# A nanobody against the mixed surface of HypC

The site on HypC, a hydrogenase assembly protein from the Bacteroidota/Chlorobiota group, posed a mixed chemical problem. It combined an N-terminal stretch with backbone groups available for pairing, several leucines, a helix carrying both acidic and greasy side chains, and a loop with a tryptophan. A binder had to cover nonpolar surface without leaving polar groups buried and unpaired.

What follows is a ranked series of variants of a 123-residue nanobody. All structures and outcomes were computed, and none was measured.

Target sequence: MCLAVPGKVISIDQTDPEMKMAKVNFSGIIKDICVQWLPEVKEGDYVLAHVGMALNILDEKDAKETLELLREMGELDAEMGRDAW

Starting nanobody: EVQLLESGGGEVQPGGSLRLSCAASGFLSSNYVQSWYRQAPGKQREWVSIINVGGIINYAESVKGRFTISRDNAKNTLYLQMSSLRAEDTAVYYCARKDIFKPGGLYWVSEYWGQGTLVTVKP

Numbering is sequential along each chain and follows no antibody scheme. Each round edited the parent sequence, meaning the best design up to that point. At the start, the binder's CDR3 lay along the target's N terminus, with Tyr107 and Val109 pairing backbone to backbone with target Ala4 and Cys2. Several other binder side chains gathered around target His50 and Met53.

## CDR2 and the base of CDR3

Round 1 combined I50V and S110M, and the binder was predicted to be looser than the parent sequence. Binder Ile50 had rested against target His50 and Met53, while Ser110, in CDR3, had only grazed target Met1. The variant could not be placed reliably, so its contacts were unknown. Valine may have left a gap, or methionine may have crowded the target's N terminus, but the two effects could not be separated. Neither edit was kept.

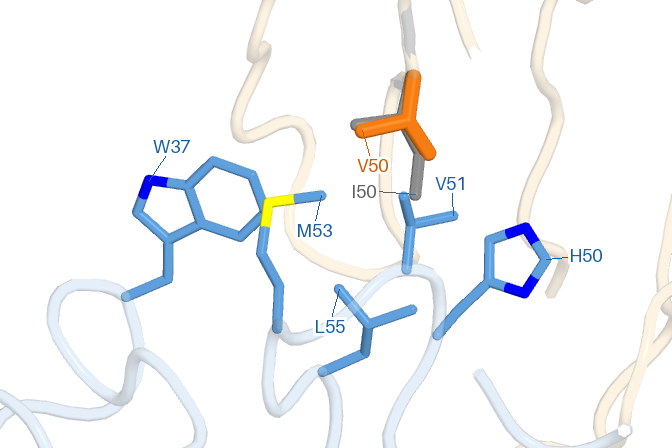
The I50V edit laid onto the parent's pose, with the old side chain in gray, the new one in orange, and target Trp37, His50, Val51, Met53 and Leu55 in blue. Here and below, any dashes link polar atoms that lie close in one sampled model; the text goes by what most predictions agree on, which may be fewer bonds.

Round 2 made S110F alone, and its effect on predicted binding was to reduce it. Serine's glancing contact with target Met1 again gave way to a model with no dependable placement. Both variants carrying a large hydrophobe here had fared worse, which suggested limited room at the base of the loop. Ser110 stayed.

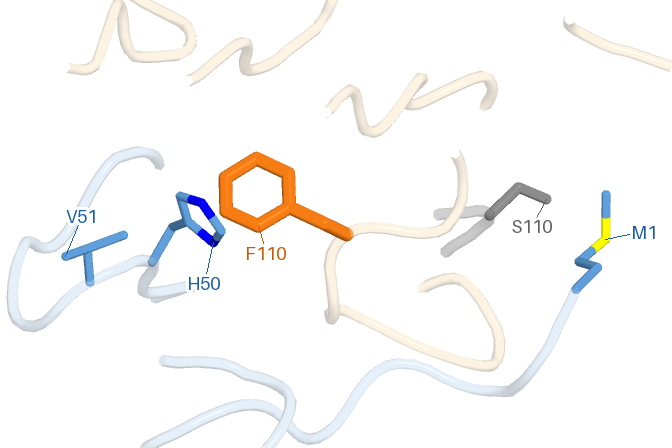
S110F laid onto the parent's pose, beside target Met1, His50 and Val51.

With I57S, in round 3, the modelled complex seemed more tightly bound. This CDR2 residue only brushed target Trp37, whether as isoleucine or as serine, so the contacts did not explain the gain. A small polar group may simply have suited a position with so little target surface to cover. The edit was carried forward.

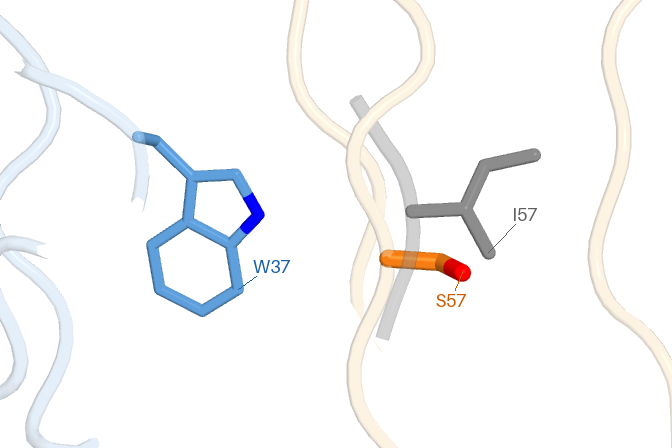
I57S next to target Trp37.

## The acidic helix and the tryptophan loop

Round 4 paired N58T with K102R, and the binder was predicted to be far tighter than the parent sequence. In CDR2, Asn58 had lain against target Met53, whereas Thr58 met target Pro39. In CDR3, Lys102 had formed a salt bridge with target Asp62. Arg102 still leaned on that residue and hydrogen-bonded to its backbone, while making a salt bridge with target Glu65 and a hydrogen bond to Thr66, as a broad guanidinium group can.

The whole binder also shifted. Its Trp47 reached target Trp37, and its Asn52 found the backbone of target Trp37 and packed against Leu38. Binder Tyr37 and Ile50 let go of target His50, and Trp47 left target Val51. The gain could have come from either edit or from the new seating, and both edits entered the parent sequence.

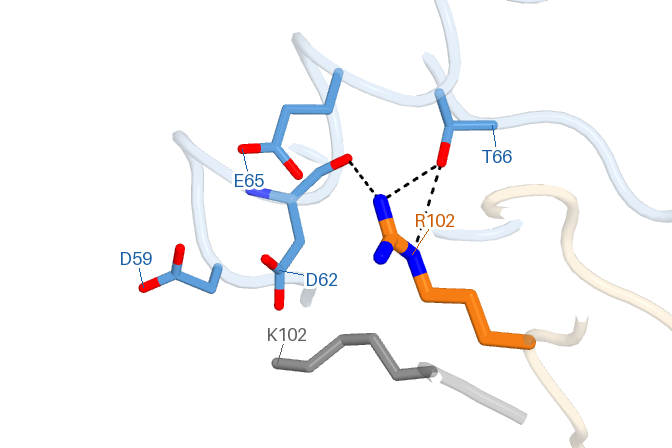
K102R with target Asp59, Asp62, Glu65 and Thr66.

Round 5 introduced K98R and R102L, which together reduced predicted binding. In CDR3, Lys98 had lain against target Leu55, and arginine met target Trp37 instead. Leu102 kept no lasting contact with the target, giving up arginine's polar links to the helix. That loss was conspicuous, but the bulkier group at binder position 98 could equally have been responsible. Both edits were dropped.

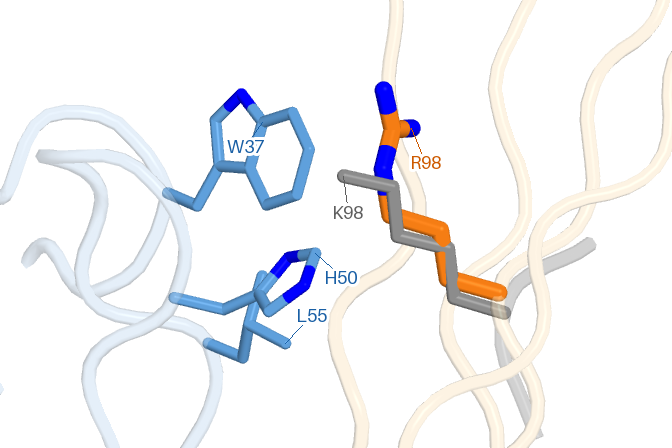
K98R among target Trp37, His50 and Leu55.

## The leucine-bearing strands and the CDR2 edge

With Y107F, in round 6, the modelled complex seemed far more loosely bound. Binder Tyr107 had packed among target Ala4, Pro6, Leu48, Leu58 and Thr66. Phenylalanine preserved the backbone hydrogen bond to Ala4 but lost the packing against Ala4 and Pro6, and a new salt bridge from binder Arg102 to target Asp62 did not compensate. Since only a hydroxyl had been removed, that group probably helped to seat the ring. Tyrosine was retained.

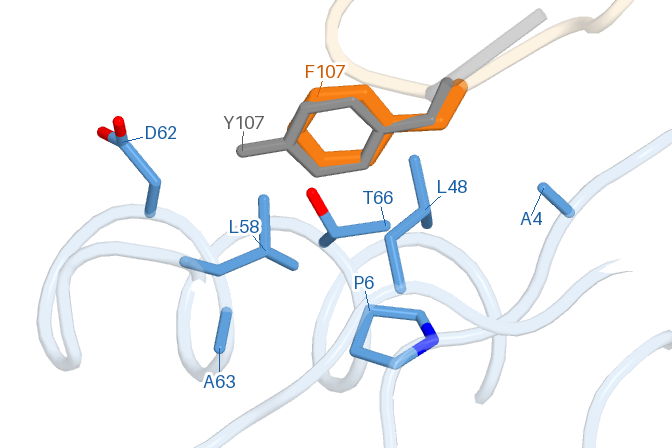
Y107F surrounded by target Ala4, Pro6, Leu48, Leu58 and Thr66.

Round 7 brought I56V and P103I, and the binder was predicted to be tighter than the parent sequence. In CDR2, Ile56 had touched target Pro39 and Glu40, while valine touched only the proline. In CDR3, Pro103 had made no persistent contact, and isoleucine just reached target Met1. Elsewhere, binder Lys98 gained packing against target Trp37, and Arg102 gained a salt bridge with target Asp62. Less hydrocarbon beside a carboxylate might have helped, as might releasing proline's constraint on the loop. Neither edit was tested alone, and both were kept.

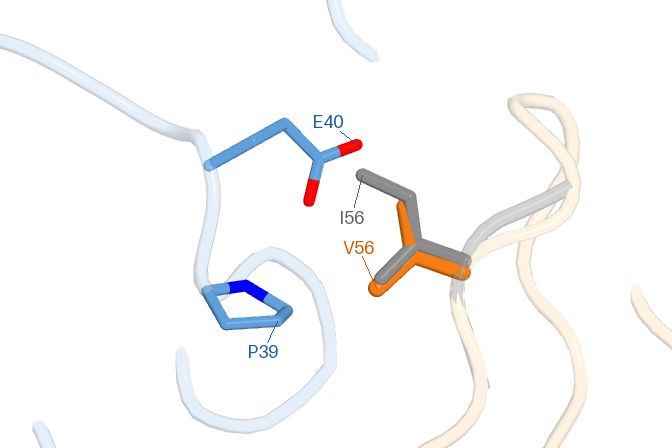
I56V beside target Pro39 and Glu40.

What V53Y did to predicted binding, in round 8, was reduce it. Both the old and the new CDR2 side chain rested on target Asn56, so the contacts offered no clear reason. The larger ring found no additional partner and may have been harder to accommodate. Val53 remained.

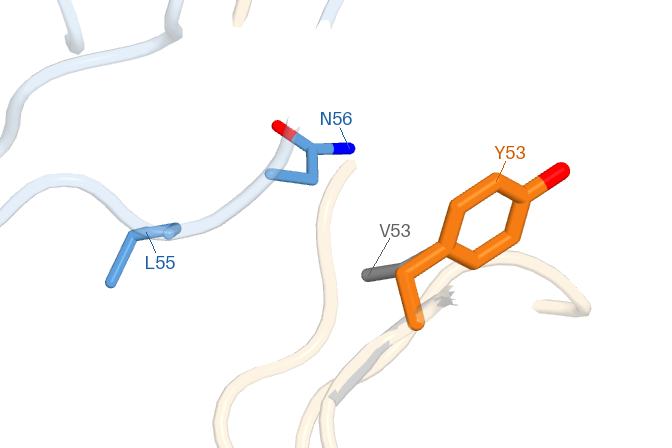
V53Y near target Leu55 and Asn56.

## The N terminus and the helix face

With L106F and W108L, in round 9, the modelled complex seemed about as tightly bound as before. Binder Phe106 covered the same hydrophobic patch as leucine had, made of target Leu3, Leu69, Leu70 and Met73. Binder Leu108 kept tryptophan's contacts with target Met1 and Leu3 but lost Cys2. These CDR3 positions appeared to accept other nonpolar shapes, although a gain at one could have hidden a loss at the other. The parent sequence was unchanged.

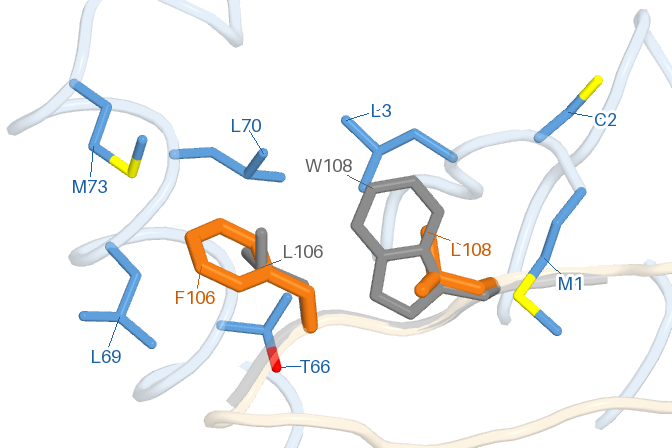
L106F and W108L with target Met1, Cys2, Leu3, Leu69, Leu70 and Met73.

Round 10 combined R102N and L106W, and the binder was predicted to be far looser than the parent sequence. Binder Arg102 had engaged the acidic part of the target helix and Leu106 its greasy part, but the variant gave no trustworthy pose to compare. Tryptophan may have been too large for the patch, or asparagine poorly suited to the loop. Neither edit was carried forward.

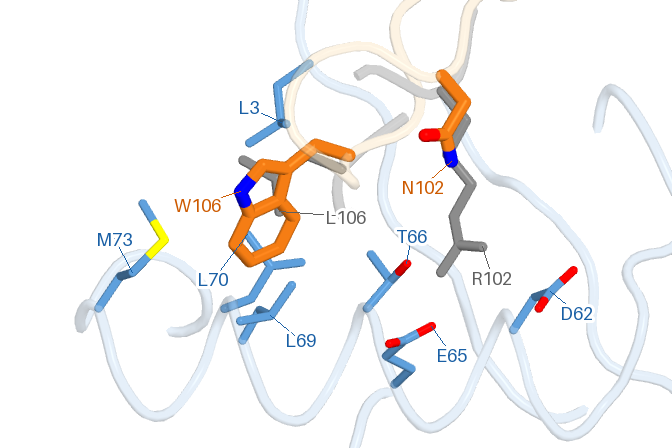
R102N and L106W laid onto the parent's pose, with target Leu3, Asp62, Glu65, Thr66, Leu69, Leu70 and Met73.

Round 11 made R102Y alone, which did essentially nothing to predicted binding. Arginine's salt bridges to target Asp62 and Glu65 disappeared along with its hydrogen bonds, and tyrosine merely skimmed target Thr66. Exposed charge pairs often gain little over their interactions with water, which may have been the case here. The result cautioned against attributing rounds 4, 5 or 10 to the arginine's contacts alone. Arg102 stayed in the parent sequence.

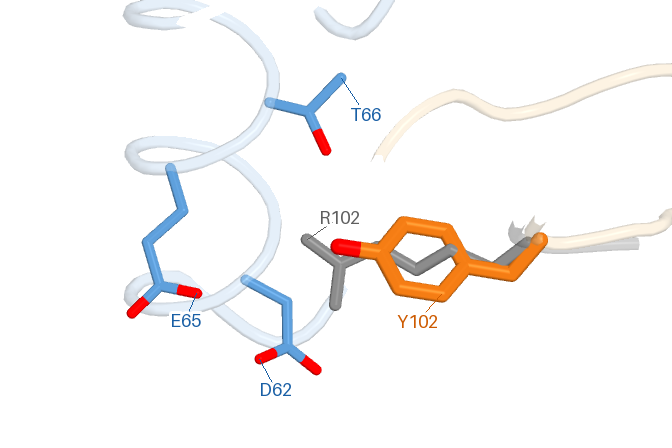
R102Y facing target Asp62, Glu65 and Thr66.

## Around target Trp37 and His50

With N52Y and F101K, in round 12, the modelled complex seemed far more loosely bound. In CDR2, Tyr52 kept asparagine's hydrogen bond to the backbone of target Trp37 and its contact with Leu38. It added packing against Trp37 but lost a hydrogen bond to target Glu40. In CDR3, Phe101 had covered target Met1, whereas lysine found no stable partner. Binder Val53, Lys98 and Ile100 also parted from target Asn56, Trp37 and Leu48, respectively. Either the extra bulk or the new charge could have caused this wider loosening, and both edits were discarded.

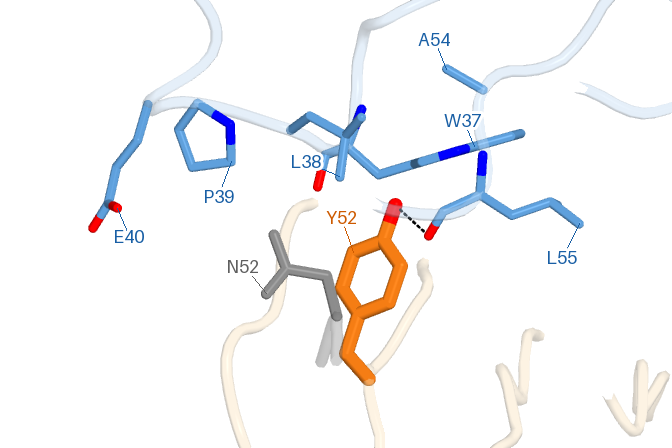
N52Y alongside target Trp37, Leu38, Pro39 and Glu40.

Round 13 placed I50W and T58W in CDR2, and the binder was predicted to be far looser than the parent sequence. Binder Trp50 still met target Trp37, as isoleucine had, but Trp58 lost threonine's contact with target Pro39 and scarcely reached Gln36. Binder Asn52 and Lys98 lost their holds on target Trp37, and Val53 left target Asn56. The two indoles plausibly propped the surfaces apart, though their separate shares were unknown. Neither was kept.

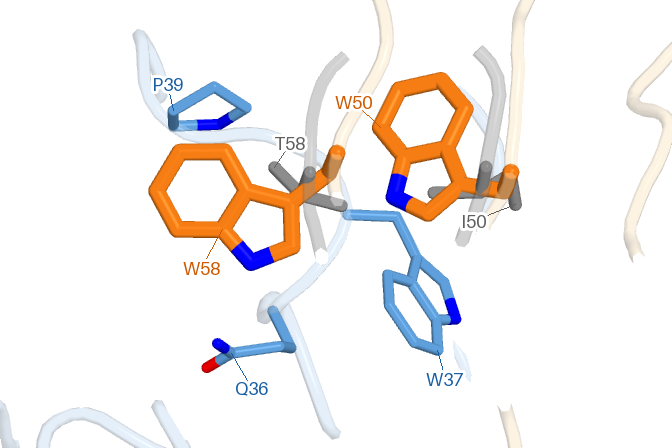
I50W and T58W with target Gln36, Trp37 and Pro39.

The effect of V109S, in round 14, was to reduce predicted binding sharply. Serine preserved this CDR3 residue's backbone hydrogen bond to target Cys2 but lost valine's packing against target His50 and Leu55. The binder shifted, bringing its Val33 onto those residues and its Asn31 into a hydrogen bond with target Asn56, while its Trp47, Ile50 and Asn52 lost their links to target Trp37. Valine's small nonpolar branch therefore seemed to steady the whole pose, and it was retained.

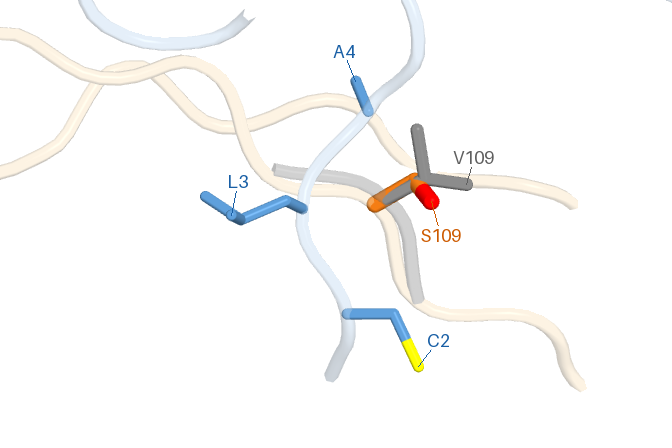
V109S with target Cys2, Leu3 and Ala4, the old binder laid onto the new pose.

With T58R, in round 15, the modelled complex seemed far more loosely bound. Threonine's contact with target Pro39 gave way to arginine packing against target Gln36 and Trp37 and hydrogen-bonding to the Gln36 backbone. Binder Lys98 exchanged target Trp37 for hydrogen bonds to His50, Val33 gained target Leu55, and Val53 lost target Asn56. As in round 13, a large residue here probably disturbed a better arrangement nearby, despite the new contacts. Thr58 stayed.

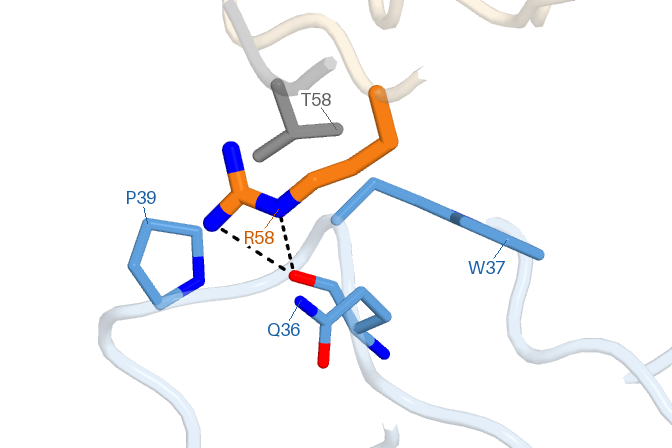
T58R beside target Gln36, Trp37 and Pro39.

Round 16 made K98E, and the binder was predicted to be far looser than the parent sequence. Binder Lys98 had lain against target Trp37 and Leu55, whereas glutamate made only faint contact with target His50. Lysine offers a long hydrocarbon stem and a positive charge compatible with an aromatic face. Glutamate shortened the stem and reversed the charge, and either change may have mattered. The edit was not kept.

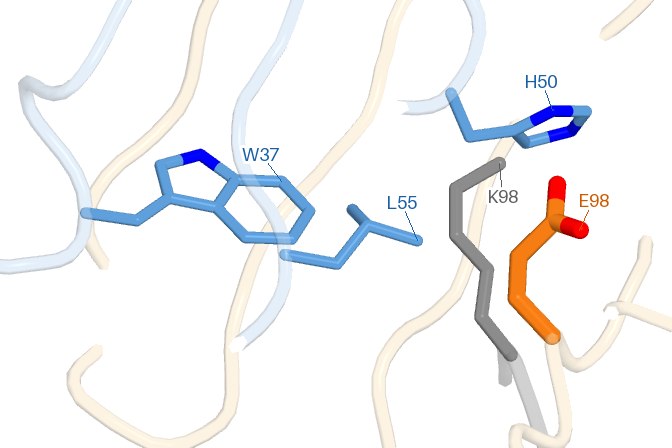
K98E among target Trp37, His50 and Leu55.

## The whole interface

The best design was the parent sequence established in round 7, carrying I56V, I57S, N58T, K102R and P103I. It was predicted to bind far better than the start, and its interface was modelled with confidence.

Final nanobody: EVQLLESGGGEVQPGGSLRLSCAASGFLSSNYVQSWYRQAPGKQREWVSIINVGGVSTYAESVKGRFTISRDNAKNTLYLQMSSLRAEDTAVYYCARKDIFRIGGLYWVSEYWGQGTLVTVKP

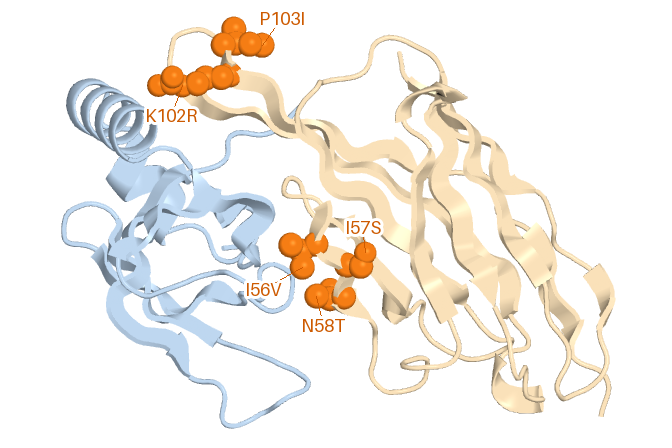
The final complex, with the target in pale blue, the binder in pale orange and the side chains that differ from the start as orange spheres.

The predictions favored a CDR3 that paired its backbone with the target's N terminus and supported that pairing with tyrosine at binder position 107 and nonpolar valine at 109. Single edits at either were very costly even though the backbone bonds survived. Lysine was strongly preferred to glutamate at 98, against target Trp37 and Leu55. Binder positions 106 and 108 tolerated a joint exchange of hydrophobes, and 102 accepted arginine or tyrosine, so its salt bridges appeared dispensable.

Along the target's tryptophan loop, the predictions favored a compact CDR2, with Ile50 and Asn52 against target Trp37, Val53 on target Asn56, Val56 and Thr58 on target Pro39, and serine at 57. Several of those preferences rested on paired edits. The clearest things to avoid were removing the hydroxyl at binder position 107, putting serine at 109 or an acid at 98, and adding bulk at 53, 58 or 110.